# Substitutions in a minibinder against a bacterial PIN domain protein

The binder covered a mostly helical surface of a bacterial PIN domain-containing protein, where a patch of aliphatic and aromatic side chains was bordered by lysine, arginine and glutamate. All structures and binding effects described here were computed, and none is an experimental finding.

Target sequence: MKSVLFDINVILDIFLKRDPHYVPAARLFSLIEEKKLQGYLSAQSFPTLFYILSKELKRDKAMRVLEKIRIVFRVATVDEKVIDLSLASTFKDFEDAVQYYSALHVQADCLITRNKADFRVDRLPVMTPEEFLAVFGAPM

Starting binder sequence: MSKKEQEALNKLAYAKVLGYLMDNGDEEFKYYISYNKEVAKKVVEQYKKNGKISEELLEEAFSVSDRVYEIFKEN

Computed backbone of the complex, before any changes:
Amino acid sequence: MKSVLFDINVILDIFLKRDPHYVPAARLFSLIEEKKLQGYLSAQSFPTLFYILSKELKRDKAMRVLEKIRIVFRVATVDEKVIDLSLASTFKDFEDAVQYYSALHVQADCLITRNKADFRVDRLPVMTPEEFLAVFGAPM
Amino acid sequence: MSKKEQEALNKLAYAKVLGYLMDNGDEEFKYYISYNKEVAKKVVEQYKKNGKISEELLEEAFSVSDRVYEIFKEN
Repeated sequence: MKSVLFDINVILDIFLKRDPHYVPAARLFSLIEEKKLQGYLSAQSFPTLFYILSKELKRDKAMRVLEKIRIVFRVATVDEKVIDLSLASTFKDFEDAVQYYSALHVQADCLITRNKADFRVDRLPVMTPEEFLAVFGAPM
Repeated sequence: MSKKEQEALNKLAYAKVLGYLMDNGDEEFKYYISYNKEVAKKVVEQYKKNGKISEELLEEAFSVSDRVYEIFKEN
């Protein structure tokens, strides 16, 4: 089964209904929820999601949303190796480095992001949600 | 598939995800989530059979998916 790691912004696009990105992001989410695709989020993404969602929702609702996301997504571990690789990297955004090296750590098949330019890397395929859907063969 | 047909499918798919993310026990929300699922099934079946989606079914798709989103925001 194919596995993907979501850039945190793909999840945020769904929740915040960010046009036009929320559409393909939601379609990928459904494939993972239906167990047709294996989904990962970096361990780092959960505290950040809680922080952002808590500003948009009441705390108890934000927690319930996180619980649902955790049922759907597996966690990509962030240990000293991931942090050390991230610190040594040339990523402009440290959090993006951590997501990338987390994806490598769990051997995800692909990193999903709407900002491919932020992930100019050669060890892991990087695709937008739209690109991945086209290749995966789920046009609806 | 027309732009309007694609928009309807997109809204139905998004509403499905919202239904998954919210578990609030609201009977109105549960009703519209179930209804959204039924409409999504009809849309897919009609498109597979006819190569297009009727205006009536498109309007129903927009109505139900928008209602799901409205309830999600309120809760």

The 75-residue binder laid its first helix across this patch, with further contacts from its loops and other helices. Each variant was compared with its parent, the best design up to that point.

## Glycine in place of Ala13, asparagine in place of Asp23

With Gly13 and Asn23, the binder was predicted to hold the target far less firmly. No reliable binding pose emerged. In the parent, Ala13 in the first helix grazed target Arg27, and loop residue Asp23 formed a salt bridge with target Lys68. Glycine can destabilize a helix and asparagine lacks the charge, but their effects could not be separated.

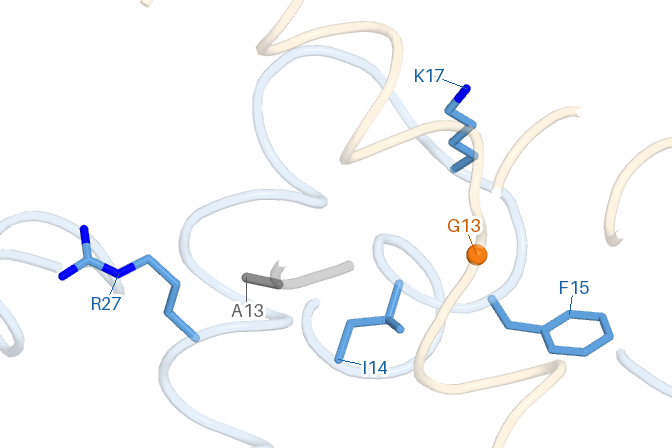
Glycine in place of Ala13, laid onto the parent's pose near target Ile14, Phe15, Lys17 and Arg27, with the old side chain gray, the new orange and target residues blue. Each close-up shows one of several predicted models, with close polar atoms joined by dashes; the text goes by what most predictions agree on, which may be fewer bonds.

## Serine in place of Asp23, phenylalanine in place of Val44

Ser23 and Phe44 were introduced together, and predicted binding was essentially unchanged. Serine only brushed target Lys68, and Phe44 in the second helix lost valine's packing against target Met140. Neither original contact appeared essential in this parent, which was retained.

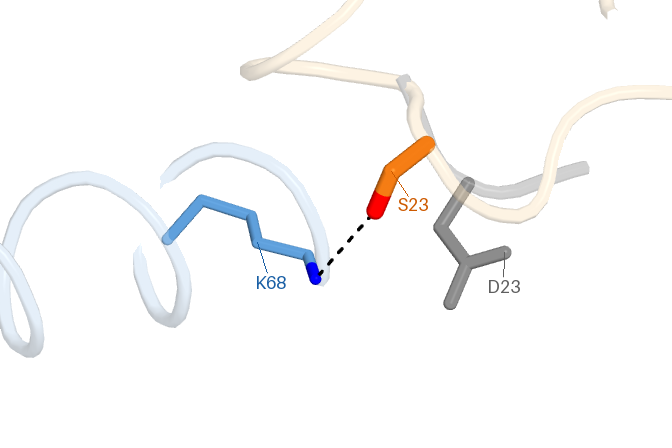
Serine in place of Asp23, with target Lys68.

## Glutamate in place of Lys52, histidine in place of Ser65

The predicted affinity conferred by Glu52 and His65 exceeded that of the parent. Loop position 52 had no lasting target contact before or after. In the third helix, His65 packed against and hydrogen-bonded to target Tyr22, which serine had not engaged. Binder Lys11 also bonded to that tyrosine, although the Lys16 salt bridge to target Glu34 was lost. Histidine's longer reach and polar ring offered a plausible, unisolated explanation. Both substitutions were carried forward.

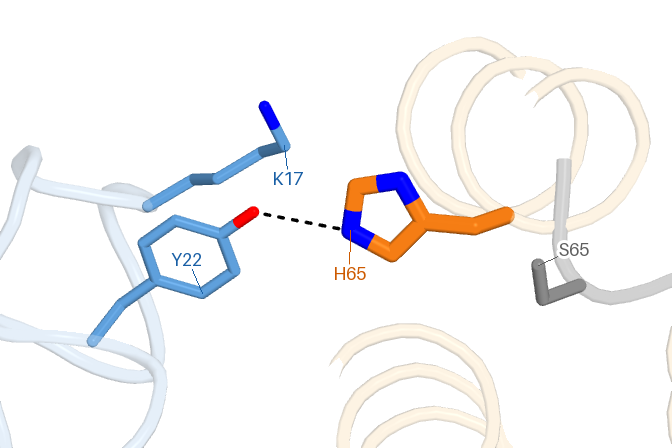
Histidine in place of Ser65, with target Lys17 and Tyr22.

## Arginine in place of Asn75

The computed outcome of Arg75 for engagement of the target was a loss. The terminal asparagine had hydrogen-bonded to and packed against target Lys61, whereas arginine scarcely reached it. A positive side chain was probably a poor partner for lysine.

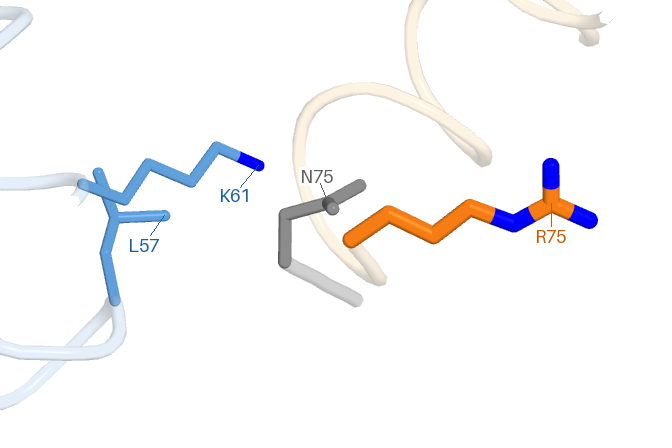
Arginine in place of Asn75, with target Leu57 and Lys61.

## Phenylalanine in place of Tyr20, asparagine in place of Asp26

The Phe20 and Asn26 variant was expected to bind less tightly than the parent. In the first helix, Phe20 kept tyrosine's packing against target Phe29, Glu33, Lys68 and Val72 but, lacking a hydroxyl, lost the hydrogen bond to the Lys68 backbone. Binder His65 also left target Tyr22. Loop position 26 had no steady target contact in either form, though an indirect effect remained possible.

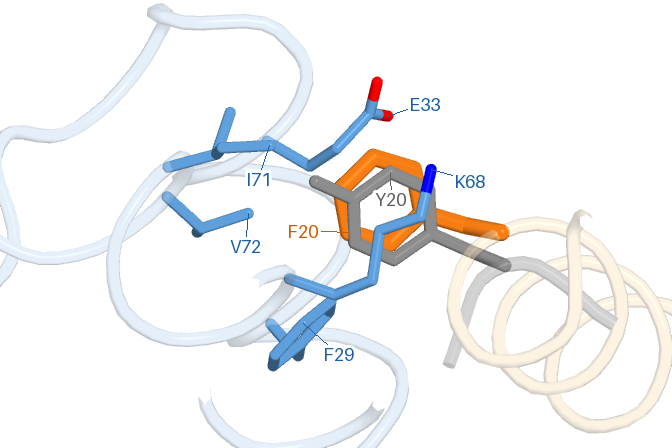
Phenylalanine in place of Tyr20, with target Phe29, Glu33, Lys68, Ile71 and Val72.

## Tryptophan in place of Tyr14

With Trp14, the modelled binder held the target much less firmly. Like tyrosine, this first-helix residue hydrogen-bonded to the backbone of target Ile14 and packed against Ile14, Lys17, Tyr22 and Ala26. Binder Lys11 lost its bond to target Tyr22, but the contacts hardly explained so large a decline. The bulkier ring may have fitted poorly.

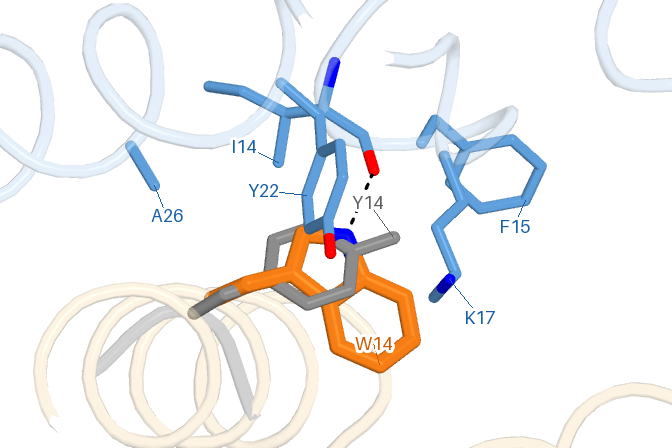
Tryptophan in place of Tyr14, with target Ile14, Phe15, Lys17, Tyr22 and Ala26.

## Lysine in place of Tyr20

Lys20 was introduced alone, and predicted binding improved. Aromatic packing gave way to a salt bridge with target Glu33, and the binder shifted. Its Leu18 now met target Phe15, and its Met22 met target Arg64 and Val65, while the Asp23 salt bridge to target Lys68 was lost. The charge pairing and new packing apparently outweighed the losses. This variant became the parent.

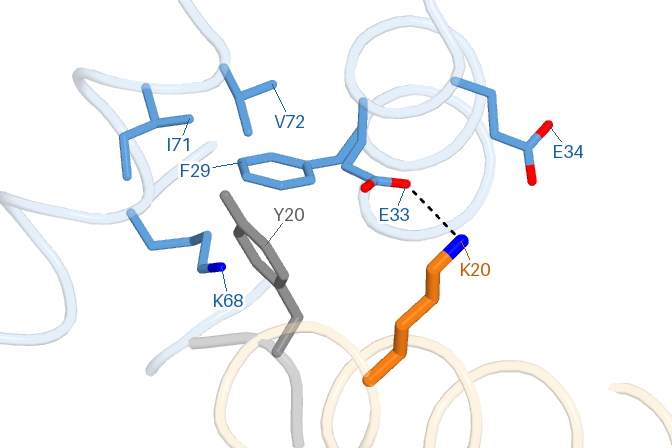
Lysine in place of Tyr20, with target Phe29, Glu33, Glu34, Lys68, Ile71 and Val72.

## Valine in place of Tyr14, glutamate in place of Tyr69

The predicted affinity conferred by Val14 and Glu69 trailed far behind that of the parent. The model found no dependable pose. Both tyrosines had packed against target Lys17, with Tyr14 bonding to the backbone of target Ile14 and Tyr69, in the third helix, to that of target Phe15. Removing both rings probably left this region unsupported.

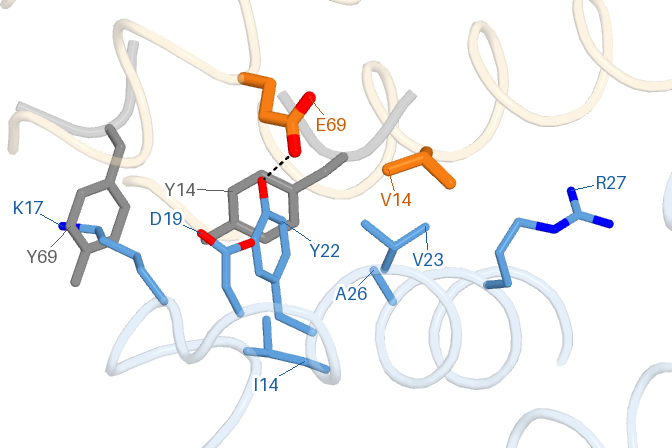
Valine in place of Tyr14 and glutamate in place of Tyr69, with target Ile14, Lys17, Asp19, Tyr22, Val23, Ala26 and Arg27.

## Threonine in place of Ala13, phenylalanine in place of Lys20

The modelled outcome of Thr13 and Phe20 was an improvement in engagement. Threonine lightly touched target Ala26, Arg27 and Ser30, where alanine had no steady contact. Phe20 traded the salt bridge for packing against target Phe29, Glu33, Lys68 and Val72. The pose shifted again, bringing binder Asn10 against target Arg27 and binder Lys16 to target Ser30 and Glu34. Phe20 had earlier accompanied a decline, so its value may have depended on context. Both substitutions were kept.

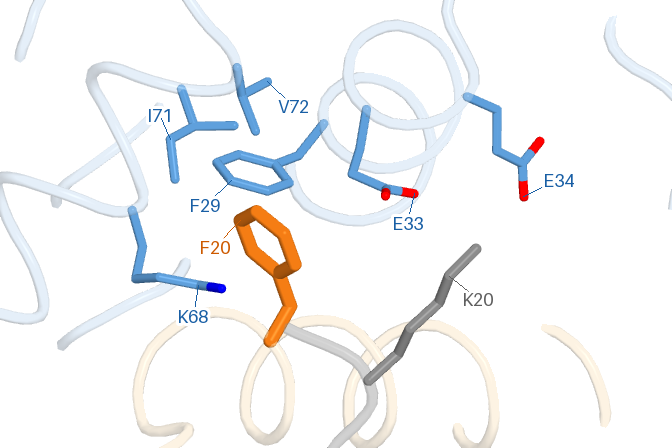
Phenylalanine in place of Lys20, with target Phe29, Glu33, Glu34, Lys68, Ile71 and Val72.

## Aspartate in place of Asn10, leucine in place of Lys37

The Asp10 and Leu37 variant was predicted to bind less tightly than the parent. Asp10 in the first helix preserved packing against target Val23 and Arg27 and added a salt bridge to the arginine. Position 37 in the second helix had no stable target contact either way. The contacts did not account for the decline.

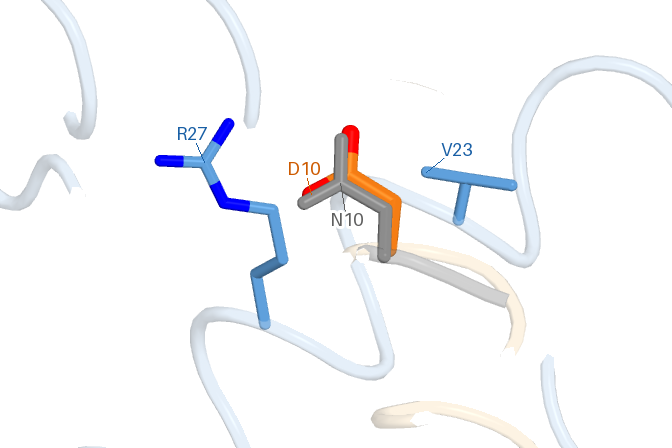
Aspartate in place of Asn10, with target Val23 and Arg27.

## Arginine in place of Asn75, with Thr13 and Phe20 present

With Arg75, the binder was predicted to hold the target less firmly. The hydrogen bond to target Lys61 again disappeared, and binder Asp23 lost a salt bridge to target Arg64. This was consistent with a mismatch between like charges at the terminus.

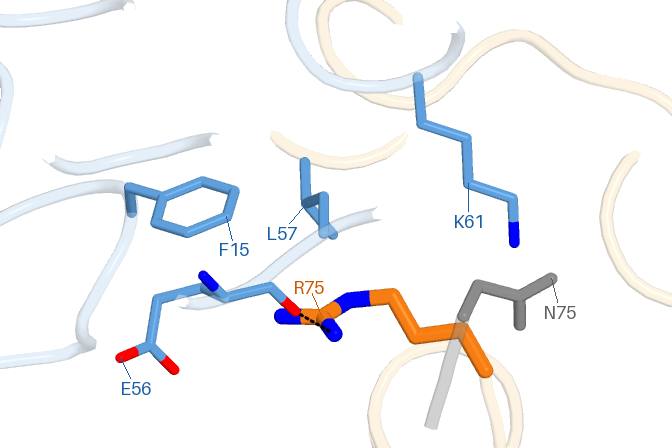
Arginine in place of Asn75, with target Phe15, Glu56, Leu57 and Lys61.

## Glutamate in place of Phe20, alanine in place of Tyr69

Glu20 and Ala69 were introduced together, and predicted binding declined. Glutamate gave up the ring's packing and placed a negative charge beside target Glu33, where lysine had found a partner. Ala69 still touched target Lys17, but with a much smaller side chain. Either substitution could have contributed.

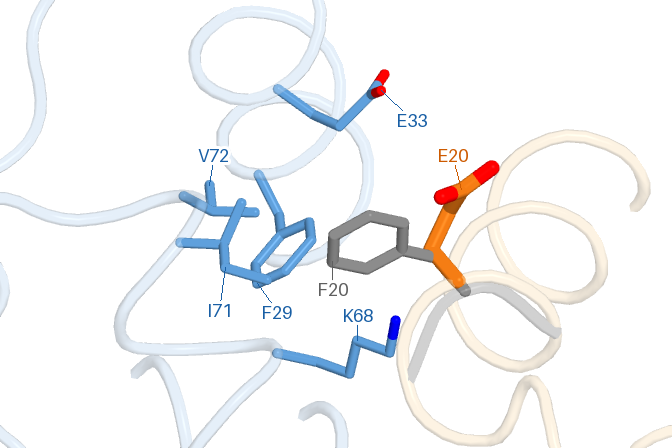
Glutamate in place of Phe20, with target Phe29, Glu33, Lys68, Ile71 and Val72.

## Glutamate in place of Lys49

The computed affinity conferred by Glu49 roughly equalled that of the parent, which was retained. Neither residue made a lasting target contact from this second-helix position, which probably explained why reversing the charge mattered little.

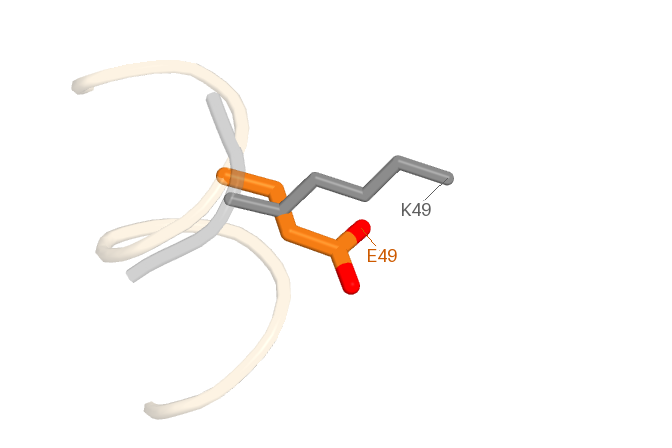
Glutamate in place of Lys49, with no target residue close enough to be drawn.

## Tryptophan in place of Met22, isoleucine in place of Val44

The predicted outcome of Trp22 and Ile44 was no appreciable change in engagement. In the binder's loop, methionine's contact with target Leu57 gave way to tryptophan packing against target Lys61 and Arg64. Binder Phe72 moved from target Phe15 to Lys61, and position 44 stayed clear of the target. The exchanges apparently balanced, and neither substitution was kept.

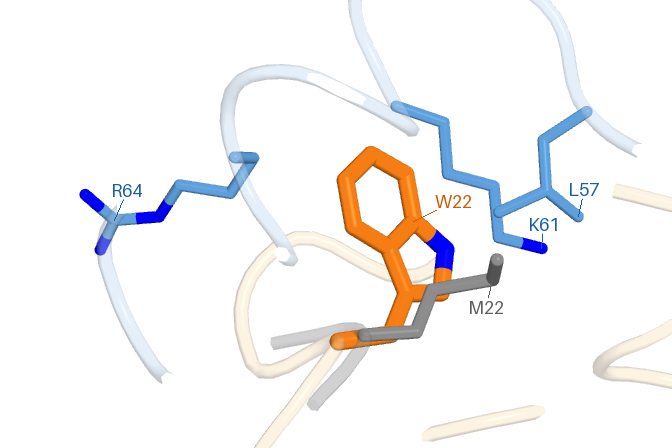
Tryptophan in place of Met22, with target Leu57, Lys61 and Arg64.

## Tryptophan in place of Met22, arginine in place of Asn75

The Trp22 and Arg75 variant was expected to bind about as well as the parent. Arginine again forfeited the hydrogen bond to target Lys61, but Trp22 packed against that lysine and the backbone of binder Phe72 bonded to it. These contacts may have offset the cost seen with Arg75 alone. The parent was retained.

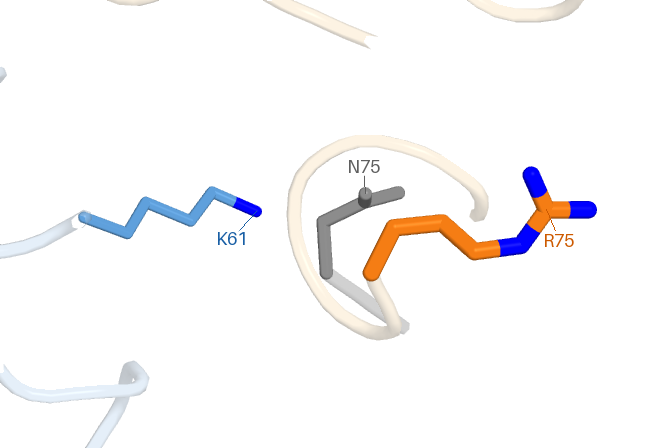
Arginine in place of Asn75, with target Lys61.

## Aspartate in place of Asn10, glutamate in place of Lys49

With Asp10 and Glu49, the modelled binder held the target about as firmly as the parent, which again stayed. The salt bridge to target Arg27 reappeared without evident benefit. Since Glu49 alone had been neutral, Asp10 was probably neutral too, implicating Leu37 in the earlier decline.

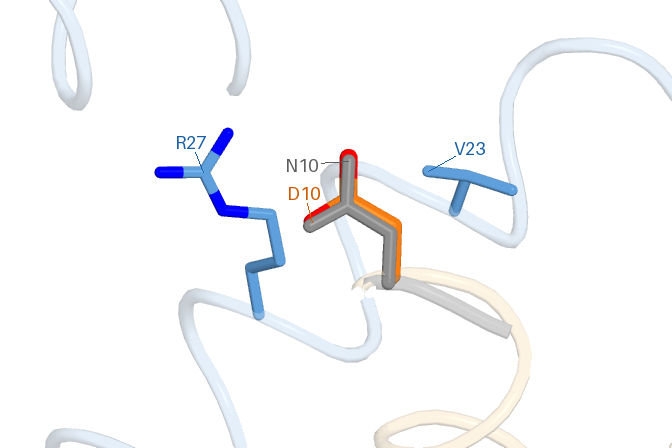
Aspartate in place of Asn10, with target Val23 and Arg27.

## Glutamine in place of Asp23, threonine in place of Tyr69

Gln23 and Thr69 were introduced together, and predicted binding fell sharply. Glutamine hydrogen-bonded to target Lys68 but could not reproduce aspartate's salt bridges to it and Arg64. Thr69 still touched target Lys17, while binder His65 lost its bond to target Tyr22. Because Ser23 had been tolerated in an earlier parent, losing the Tyr69 ring may have mattered as well as losing the charge.

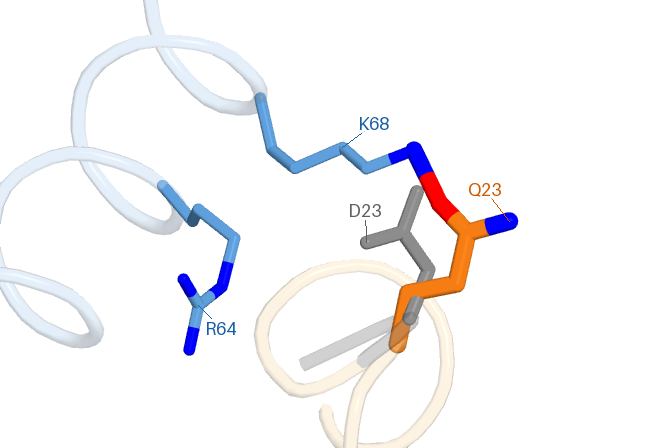
Glutamine in place of Asp23, with target Arg64 and Lys68.

## The final design and the target's preferences

The best design carried Thr13, Phe20, Glu52 and His65. It had a confidently modelled interface and was predicted to bind far better than the starting binder.

Final binder sequence: MSKKEQEALNKLTYAKVLGFLMDNGDEEFKYYISYNKEVAKKVVEQYKKNGEISEELLEEAFSVHDRVYEIFKEN

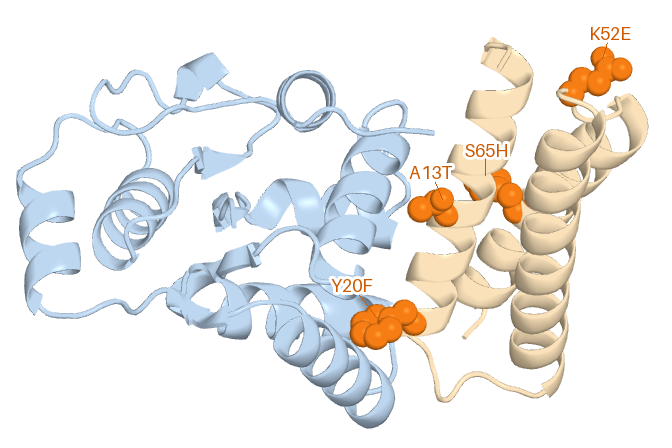
The final complex, with the target pale blue, the binder pale orange and side chains that differ from the start as orange spheres.

The predictions favored a first helix with tyrosine at position 14, reaching the backbone of target Ile14, and with hydrophobic Val17, Phe20 and Leu21 around target Phe29. Position 20 also accepted lysine paired with target Glu33, while phenylalanine was favored in combination with Thr13. In the third helix, the favored design placed His65 against target Tyr22 and Tyr69 against target Lys17. Polar partners completed the rim: binder Lys16 for target Ser30 and Glu34, Asp23 for target Arg64 and Lys68, and Asn75 for target Lys61.

The predictions argued most directly against tryptophan at position 14 and against arginine at position 75 on its own. Evidence from paired substitutions also cautioned against glycine at 13, valine at 14, glutamate at 20, leucine at 37 and smaller side chains at 69. Removing the charge at 23 accompanied large predicted losses, except in the serine variant.